The target was a GNAT-family acetyltransferase domain protein from an unclassified Curtobacterium: MDLAEPTDRTLFVEFLTTNRFPFHVSASPTRGAIEKRIDDGAFASPEHAVFRVDVDGALTGIVVLDDLDDDAPMIDIRLAEPSRGNGIGTVLVGALADHVFAAFPDITRIEAQTRDDNVAMRKALARNSWVQEAHYRRTWPVDGGAPRDSVAYGILREDHLSGTTTPFLTDVPRRA

The starting binder was a 112-residue nanobody: EVQLVESGGGLVQAGGSLRLSCVASGIPVEIALMAWYRQPPGNERDWVATILLRHTDYADSVKGRFTVSRDNAKNTLYLQMNSLEPEDTATYYCWDVVRLIWGQGTLVTVSS

The site comprised a strand and loop around target Val55 and Asp56, a loop and helix running from Asn86 to Asp98, and the outlying Arg127. Numbering is sequential along each chain, not an antibody scheme.

The binder's CDR2 lay along the helix, with Leu52 on target Val91 and Leu92 and polar side chains reaching target Asp98 and Arg127. Binder Leu33, in CDR1, rested on target Val55 and Ile88, framework Trp47 covered the loop at target Asn86, and Arg99, in CDR3, paired with target Asp56.

All structures and outcomes here were computed by modelling, and none was measured in an assay. Each mutant was built on and compared with the baseline, the best design up to that point.

## Mutant 1: R54N+T56V+D57N

R54N+T56V+D57N was predicted to be strongly deleterious. In the baseline, binder Arg54 formed a salt bridge with target Asp98, while binder Asp57 formed one with target Arg127 and hydrogen-bonded to Thr90. Binder Thr56 only grazed target Val91. The mutant had no reliable bound structure. Asparagine is uncharged, so losing the salt bridges was a plausible cause, though the replacements could not be judged separately.

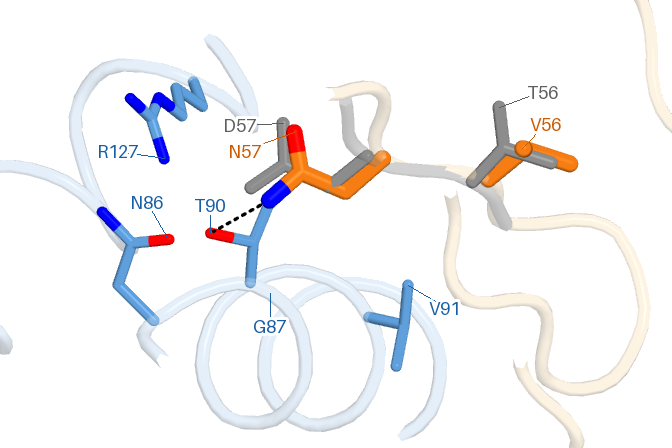
D57N and T56V near target Thr90, Val91 and Arg127, with old side chains gray, new ones orange and target residues blue. Each close-up shows one of several predicted models, with close polar atoms joined by dashes; some don't hold up in repeat predictions, and the text doesn't count them.

## Mutant 2: I27L+D57R+R99Q

With I27L+D57R+R99Q, predicted binding was far weaker. No trustworthy pose emerged, but the old contacts suggested why. Arginine at binder position 57 would face the positive target Arg127, and glutamine at 99 could not keep the salt bridge to target Asp56. Binder Ile27 had only skimmed that aspartate.

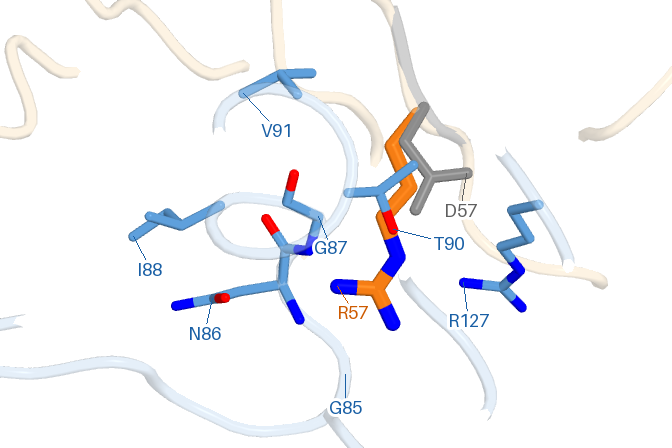
D57R near target Gly87, Thr90 and Arg127, with the mutant laid onto the baseline pose.

## Mutant 3: I31K+L52W

I31K+L52W was expected to enhance affinity, and it became the baseline. Binder Trp52 kept the leucine's contacts with target Val91 and Leu92 and extended to Val55 and Ala95. Its broad ring probably covered this hydrophobic patch more fully. Position 31 stayed marginal, with lysine just brushing target Asp56. Binder Asp96 also lost its unfavorable proximity to that aspartate, and binder Arg99 stopped packing against it, so the tryptophan could not take sole credit.

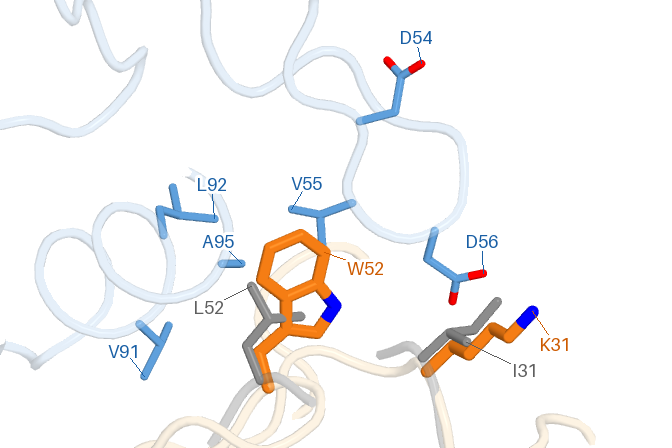
L52W and I31K with target Val55, Asp56, Val91, Leu92 and Ala95.

## Mutant 4: L33S

L33S alone was predicted to impair binding severely. Binder Leu33 had nestled against target Val55 and Ile88, and with serine the complex could not be modelled with confidence. A small polar side chain presumably left these nonpolar residues uncovered and offered them a hydroxyl they could not use.

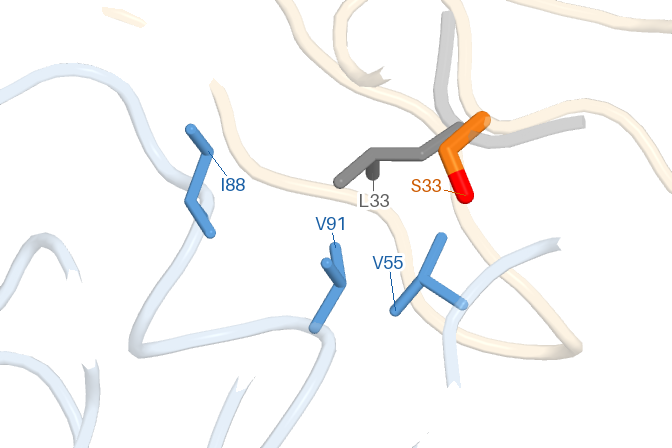
L33S beside target Val55, Ile88 and Val91, with the mutant superimposed on the baseline pose.

## Mutant 5: W52V+H55R+Y58W

W52V+H55R+Y58W was expected to hurt badly. Valine was probably too short to span the patch under binder Trp52. Binder His55 had fitted against target Val91, Gly94 and Ala95, hydrogen-bonding to the backbone of the latter two and to Asp98, an arrangement the longer arginine might not reproduce. Binder Tyr58 had hardly touched target Arg127. No dependable pose was available to test these inferences.

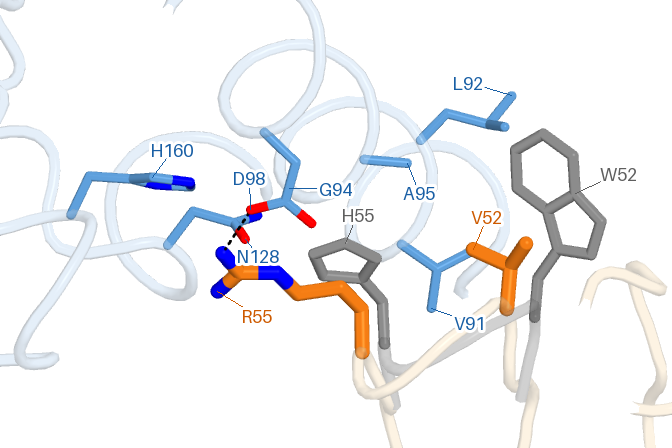
H55R and W52V near target Val91, Leu92, Gly94, Ala95 and Asp98.

## Mutant 6: T50L+H55V

Predicted binding was much weaker for T50L+H55V. Binder Thr50 had hydrogen-bonded to the backbone of target Asn86 while lying against Gly87 and Val91. Neither leucine nor valine has a side chain that can hydrogen-bond, so this link and those of binder His55 were unavailable. Either loss might explain why the mutant found no convincing placement.

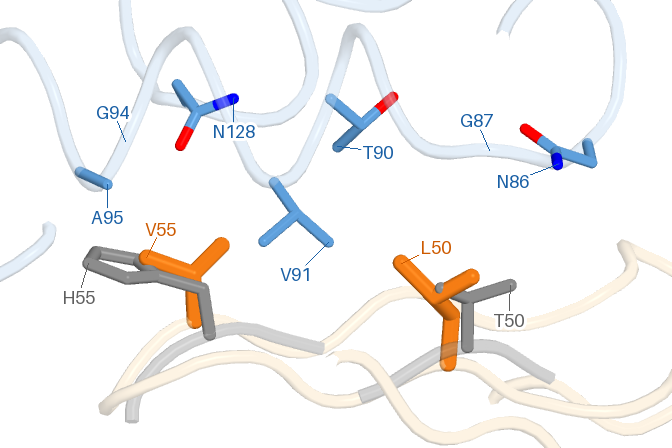
H55V and T50L near target Asn86, Gly87, Val91, Gly94 and Ala95.

## Mutant 7: L53I+R54K+Y58W

L53I+R54K+Y58W was predicted to be deleterious. Binder Lys54 kept the salt bridge to target Asp98 but lacked the hydrogen bond that arginine had made to target His160 in this baseline. Binder Ile53 lost the leucine's faint touch on target Ala95, Trp58 remained peripheral, and His55 lost its bond to the target Gly94 backbone. Arginine's branched tip may have served two partners better than lysine's single amine, although this was not isolated.

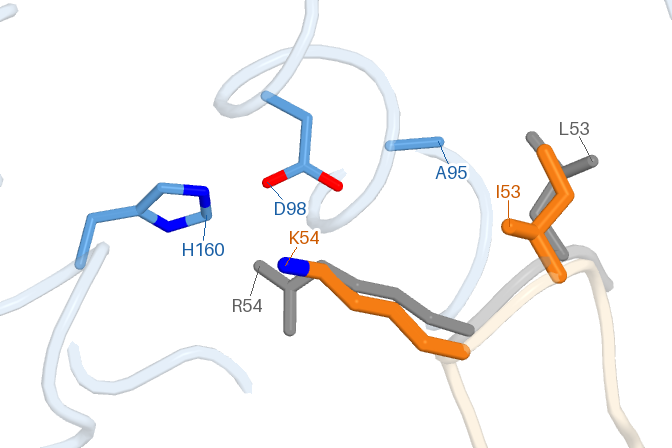
R54K and L53I with target Ala95, Asp98 and His160.

## Mutant 8: L33Y+R99K

L33Y+R99K was expected to reduce affinity sharply. The binding mode was left uncertain. Tyrosine may have fitted poorly where binder Leu33 met target Val55 and Ile88. Lysine preserved the charge of binder Arg99, but not necessarily the geometry of its salt bridge to target Asp56.

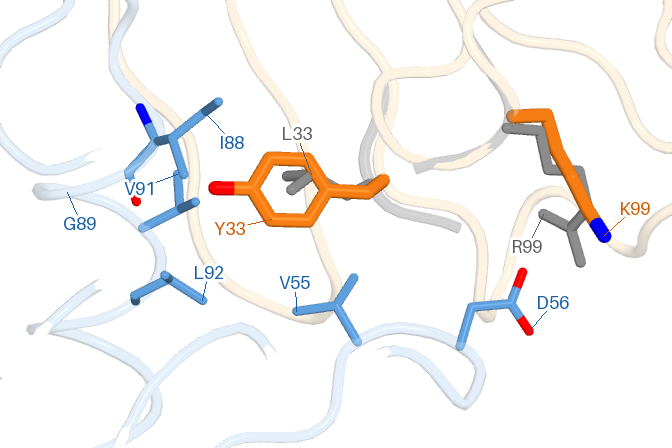
L33Y and R99K near target Val55, Asp56 and Ile88, with the mutant laid onto the baseline pose.

## Mutant 9: T50N

The single replacement T50N was predicted to be highly deleterious. Asparagine can hydrogen-bond, yet it gave no credible complex. Binder Thr50 had combined a hydroxyl for the target Asn86 backbone with a compact shape against Gly87 and Val91. Asparagine and the earlier leucine are both longer, suggesting that fit mattered here and polarity was not enough.

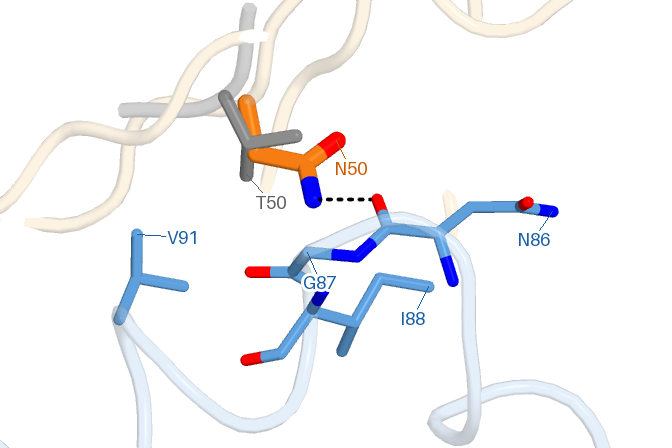
T50N near target Asn86, Gly87, Ile88 and Val91.

## Mutant 10: L33G

L33G was expected to hurt. Binder Gly33 scarcely reached target Val55 and lost Ile88, while binder Trp47 and Asp57 lost their packing on target Gly85 and Gly87, respectively. This supported a role for the leucine in seating the interface. The predicted penalty was smaller than with serine, however, so missing bulk could not be the whole explanation.

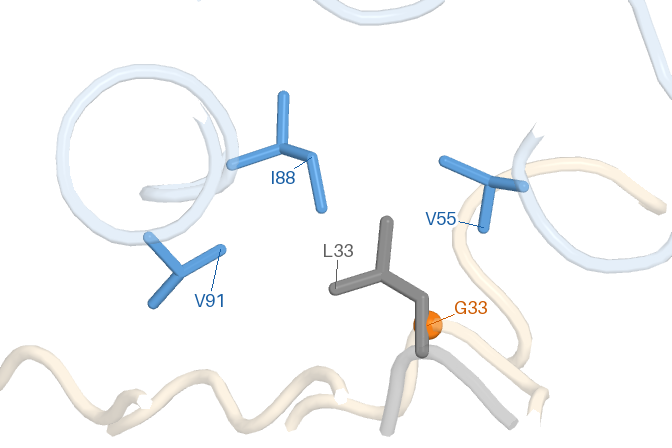
L33G beside target Val55, Ile88 and Val91.

## Mutant 11: K31L+W52L+L53G

K31L+W52L+L53G was predicted to impair binding. Back as leucine, binder position 52 held only target Val91, giving up Val55, Leu92 and Ala95. Binder positions 31 and 53 lost their light contacts. Binder Val98 gained packing on target Asp56, but binder Asp96 again approached that like charge. The result agreed with a benefit from tryptophan without isolating it.

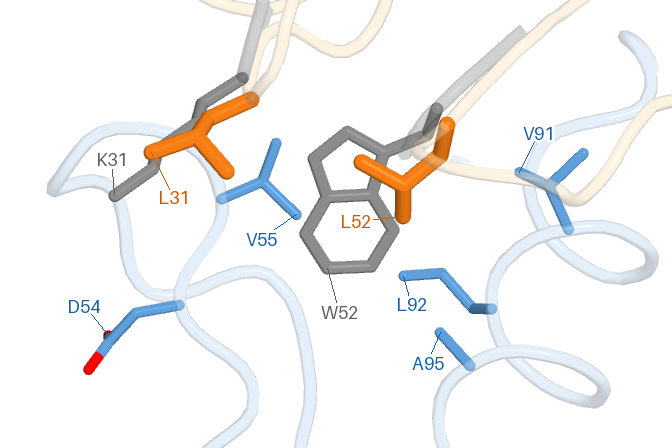
W52L and K31L with target Val55, Val91, Leu92 and Ala95.

## Mutant 12: K31R+Y58K+V98I

For K31R+Y58K+V98I, predicted binding was stronger, and all three replacements were carried forward. Binder Ile98 kept the valine's contact with target Val55 and added Ala58, plausibly because its extra carbon extended the nonpolar packing. Binder Arg31 and Lys58 only brushed target Asp56 and Arg127, respectively. The gain came even though binder Val97 lost target Ile88 and binder Asp96 sat close to target Asp56.

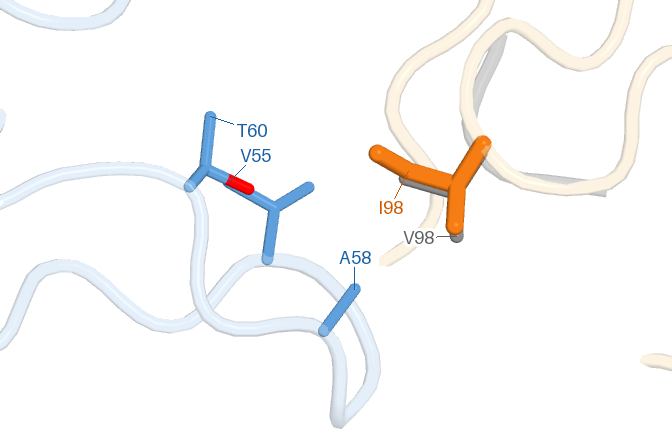
V98I with target Val55, Ala58 and Thr60.

## Mutant 13: A32T+T56P

A32T+T56P was expected to reduce affinity. Both binder positions were peripheral: Thr32 grazed target Asp56 as alanine had, and Pro56 kept a light touch on target Val91 but not Thr90. The larger changes occurred at target Asp56, which gained a backbone hydrogen bond from binder Leu33 and packing from Ile98 but lost its salt bridge with Arg99. That exchange may have been unfavorable, or proline may have strained CDR2.

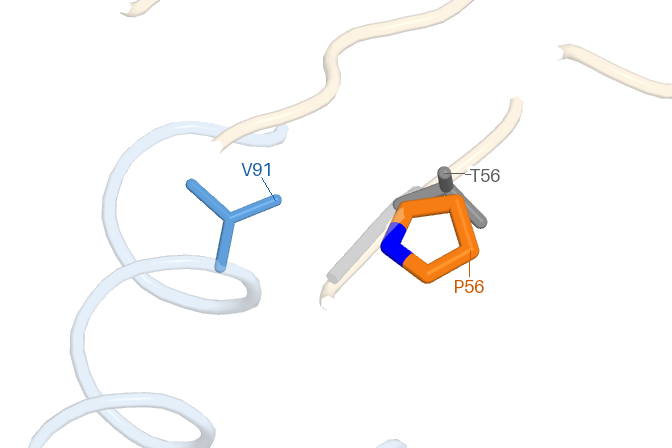
T56P beside target Val91.

## Mutant 14: L33I+T56G

L33I+T56G was predicted to impair binding greatly. Binder Ile33 kept target Val55 but missed Ile88, and binder Ile98 lost target Ala58. Binder Val97 regained target Ile88 and Asp96 left target Asp56, evidently without compensating. Isoleucine branches closer to the backbone than leucine and may have fitted less well. Binder Gly56 kept the threonine's faint contacts but could have loosened CDR2, so the cause remained ambiguous.

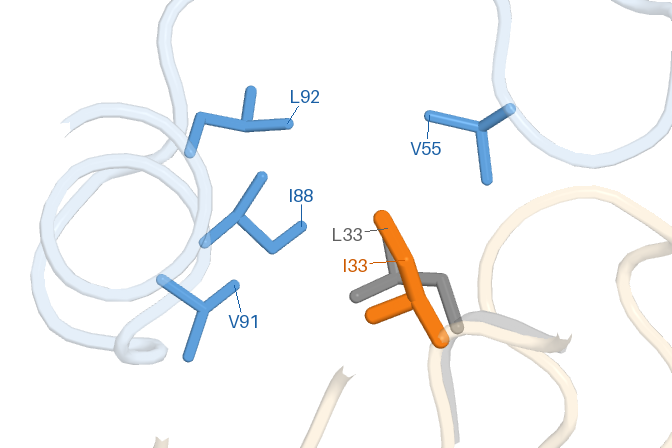
L33I with target Val55, Ile88, Val91 and Leu92.

## Mutant 15: L53N+D57R+I98F

L53N+D57R+I98F was expected to hurt substantially. The binder adopted a different pose. Its Arg57 abandoned target Gly87, Thr90 and Arg127 for Phe104 and the Ala103 backbone, and its Asn53 bonded to the target Met1 backbone. Binder Phe98 lay against target Phe51, Val53, Val63 and Leu96. As in mutant 2, charge reversal opposite target Arg127 may have disfavored the original arrangement, and the new contacts did not make up for it.

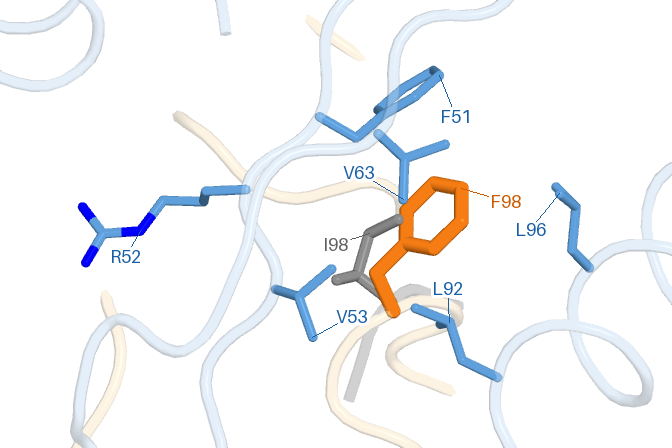
I98F among target Phe51, Val53, Val63 and Leu96, with the old binder laid onto the new pose.

## Mutant 16: R31K

R31K was predicted to be neutral, and the baseline kept arginine. Either positive side chain made only glancing contact with target Asp56. This suggested that the gain in mutant 12 came from Y58K, V98I or both.

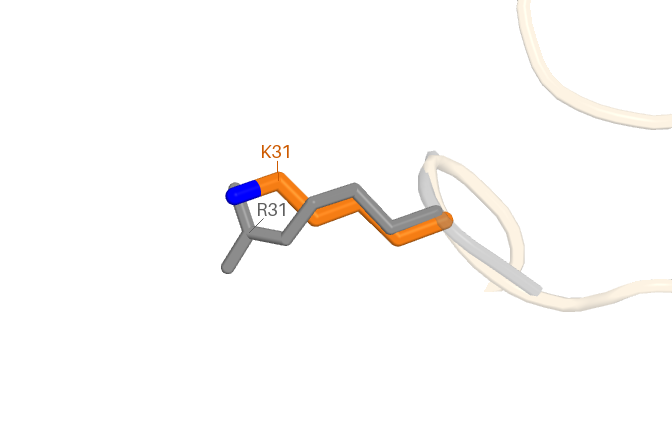
R31K, with no target residue close enough to be drawn.

## Mutant 17: L100K

L100K was predicted to be beneficial and was kept. Neither leucine nor lysine at this CDR3 position made steady contact with the target. Elsewhere, binder Tyr37 gained a hydrogen bond to target Asn86, and binder Trp47 lost its packing on target Gly85. Any effect was presumably indirect, and the contacts did not explain how it arose.

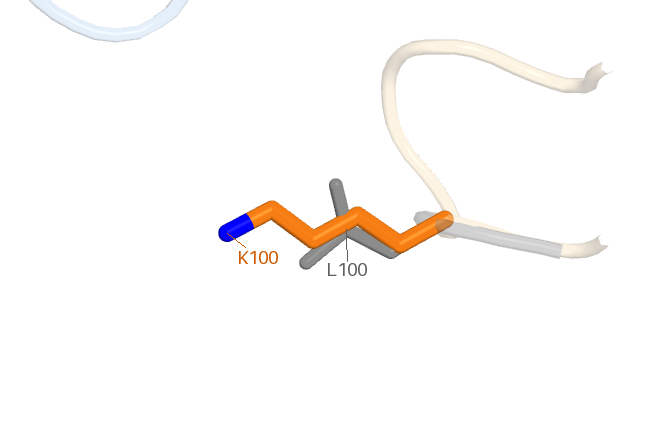
L100K, with no target residue near enough to be shown.

## What the predictions favored

Mutant 17 was the best design overall, carrying I31R+L52W+Y58K+V98I+L100K relative to the start. Its interface was modelled with confidence, and its predicted binding was far stronger than that of the starting nanobody.

Final sequence: EVQLVESGGGLVQAGGSLRLSCVASGIPVERALMAWYRQPPGNERDWVATIWLRHTDKADSVKGRFTVSRDNAKNTLYLQMNSLEPEDTATYYCWDVIRKIWGQGTLVTVSS

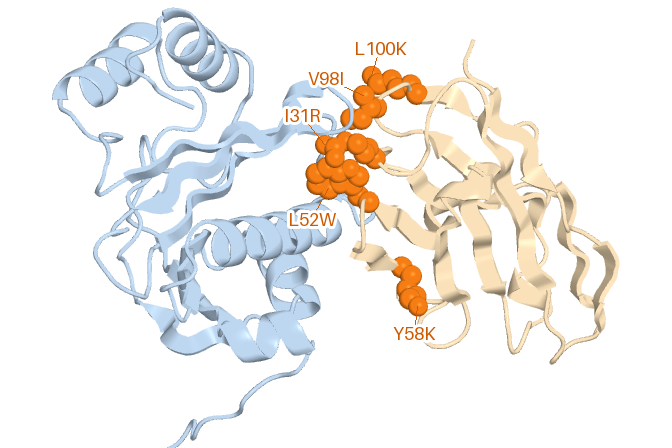
The whole final complex, with the target pale blue, the binder pale orange and side chains that differ from the start as orange spheres.

The predictions favored close hydrophobic coverage of the target surface around Val55, Ile88 and Val91. On the binder, that meant leucine at 33, a large aromatic at 52, and isoleucine at 98 reaching target Ala58, although the last two were never tested alone.

Around this core they favored precisely placed polar groups. Binder Thr50, Trp47 and Tyr37 hydrogen-bonded to target Asn86, and binder His55 bonded to the helix backbone. Charges were complementary where binder Arg54 met target Asp98, binder Asp57 and Asp60 met target Arg127, and binder Arg99 met target Asp56. At the margins, binder position 31 accepted either lysine or arginine, and 100 favored lysine over leucine.

The clearest changes to avoid were shrinking binder Leu33 and swapping Thr50 for a longer side chain. Combined replacements also argued against shrinking Trp52, replacing His55, and removing or reversing the charge of Asp57.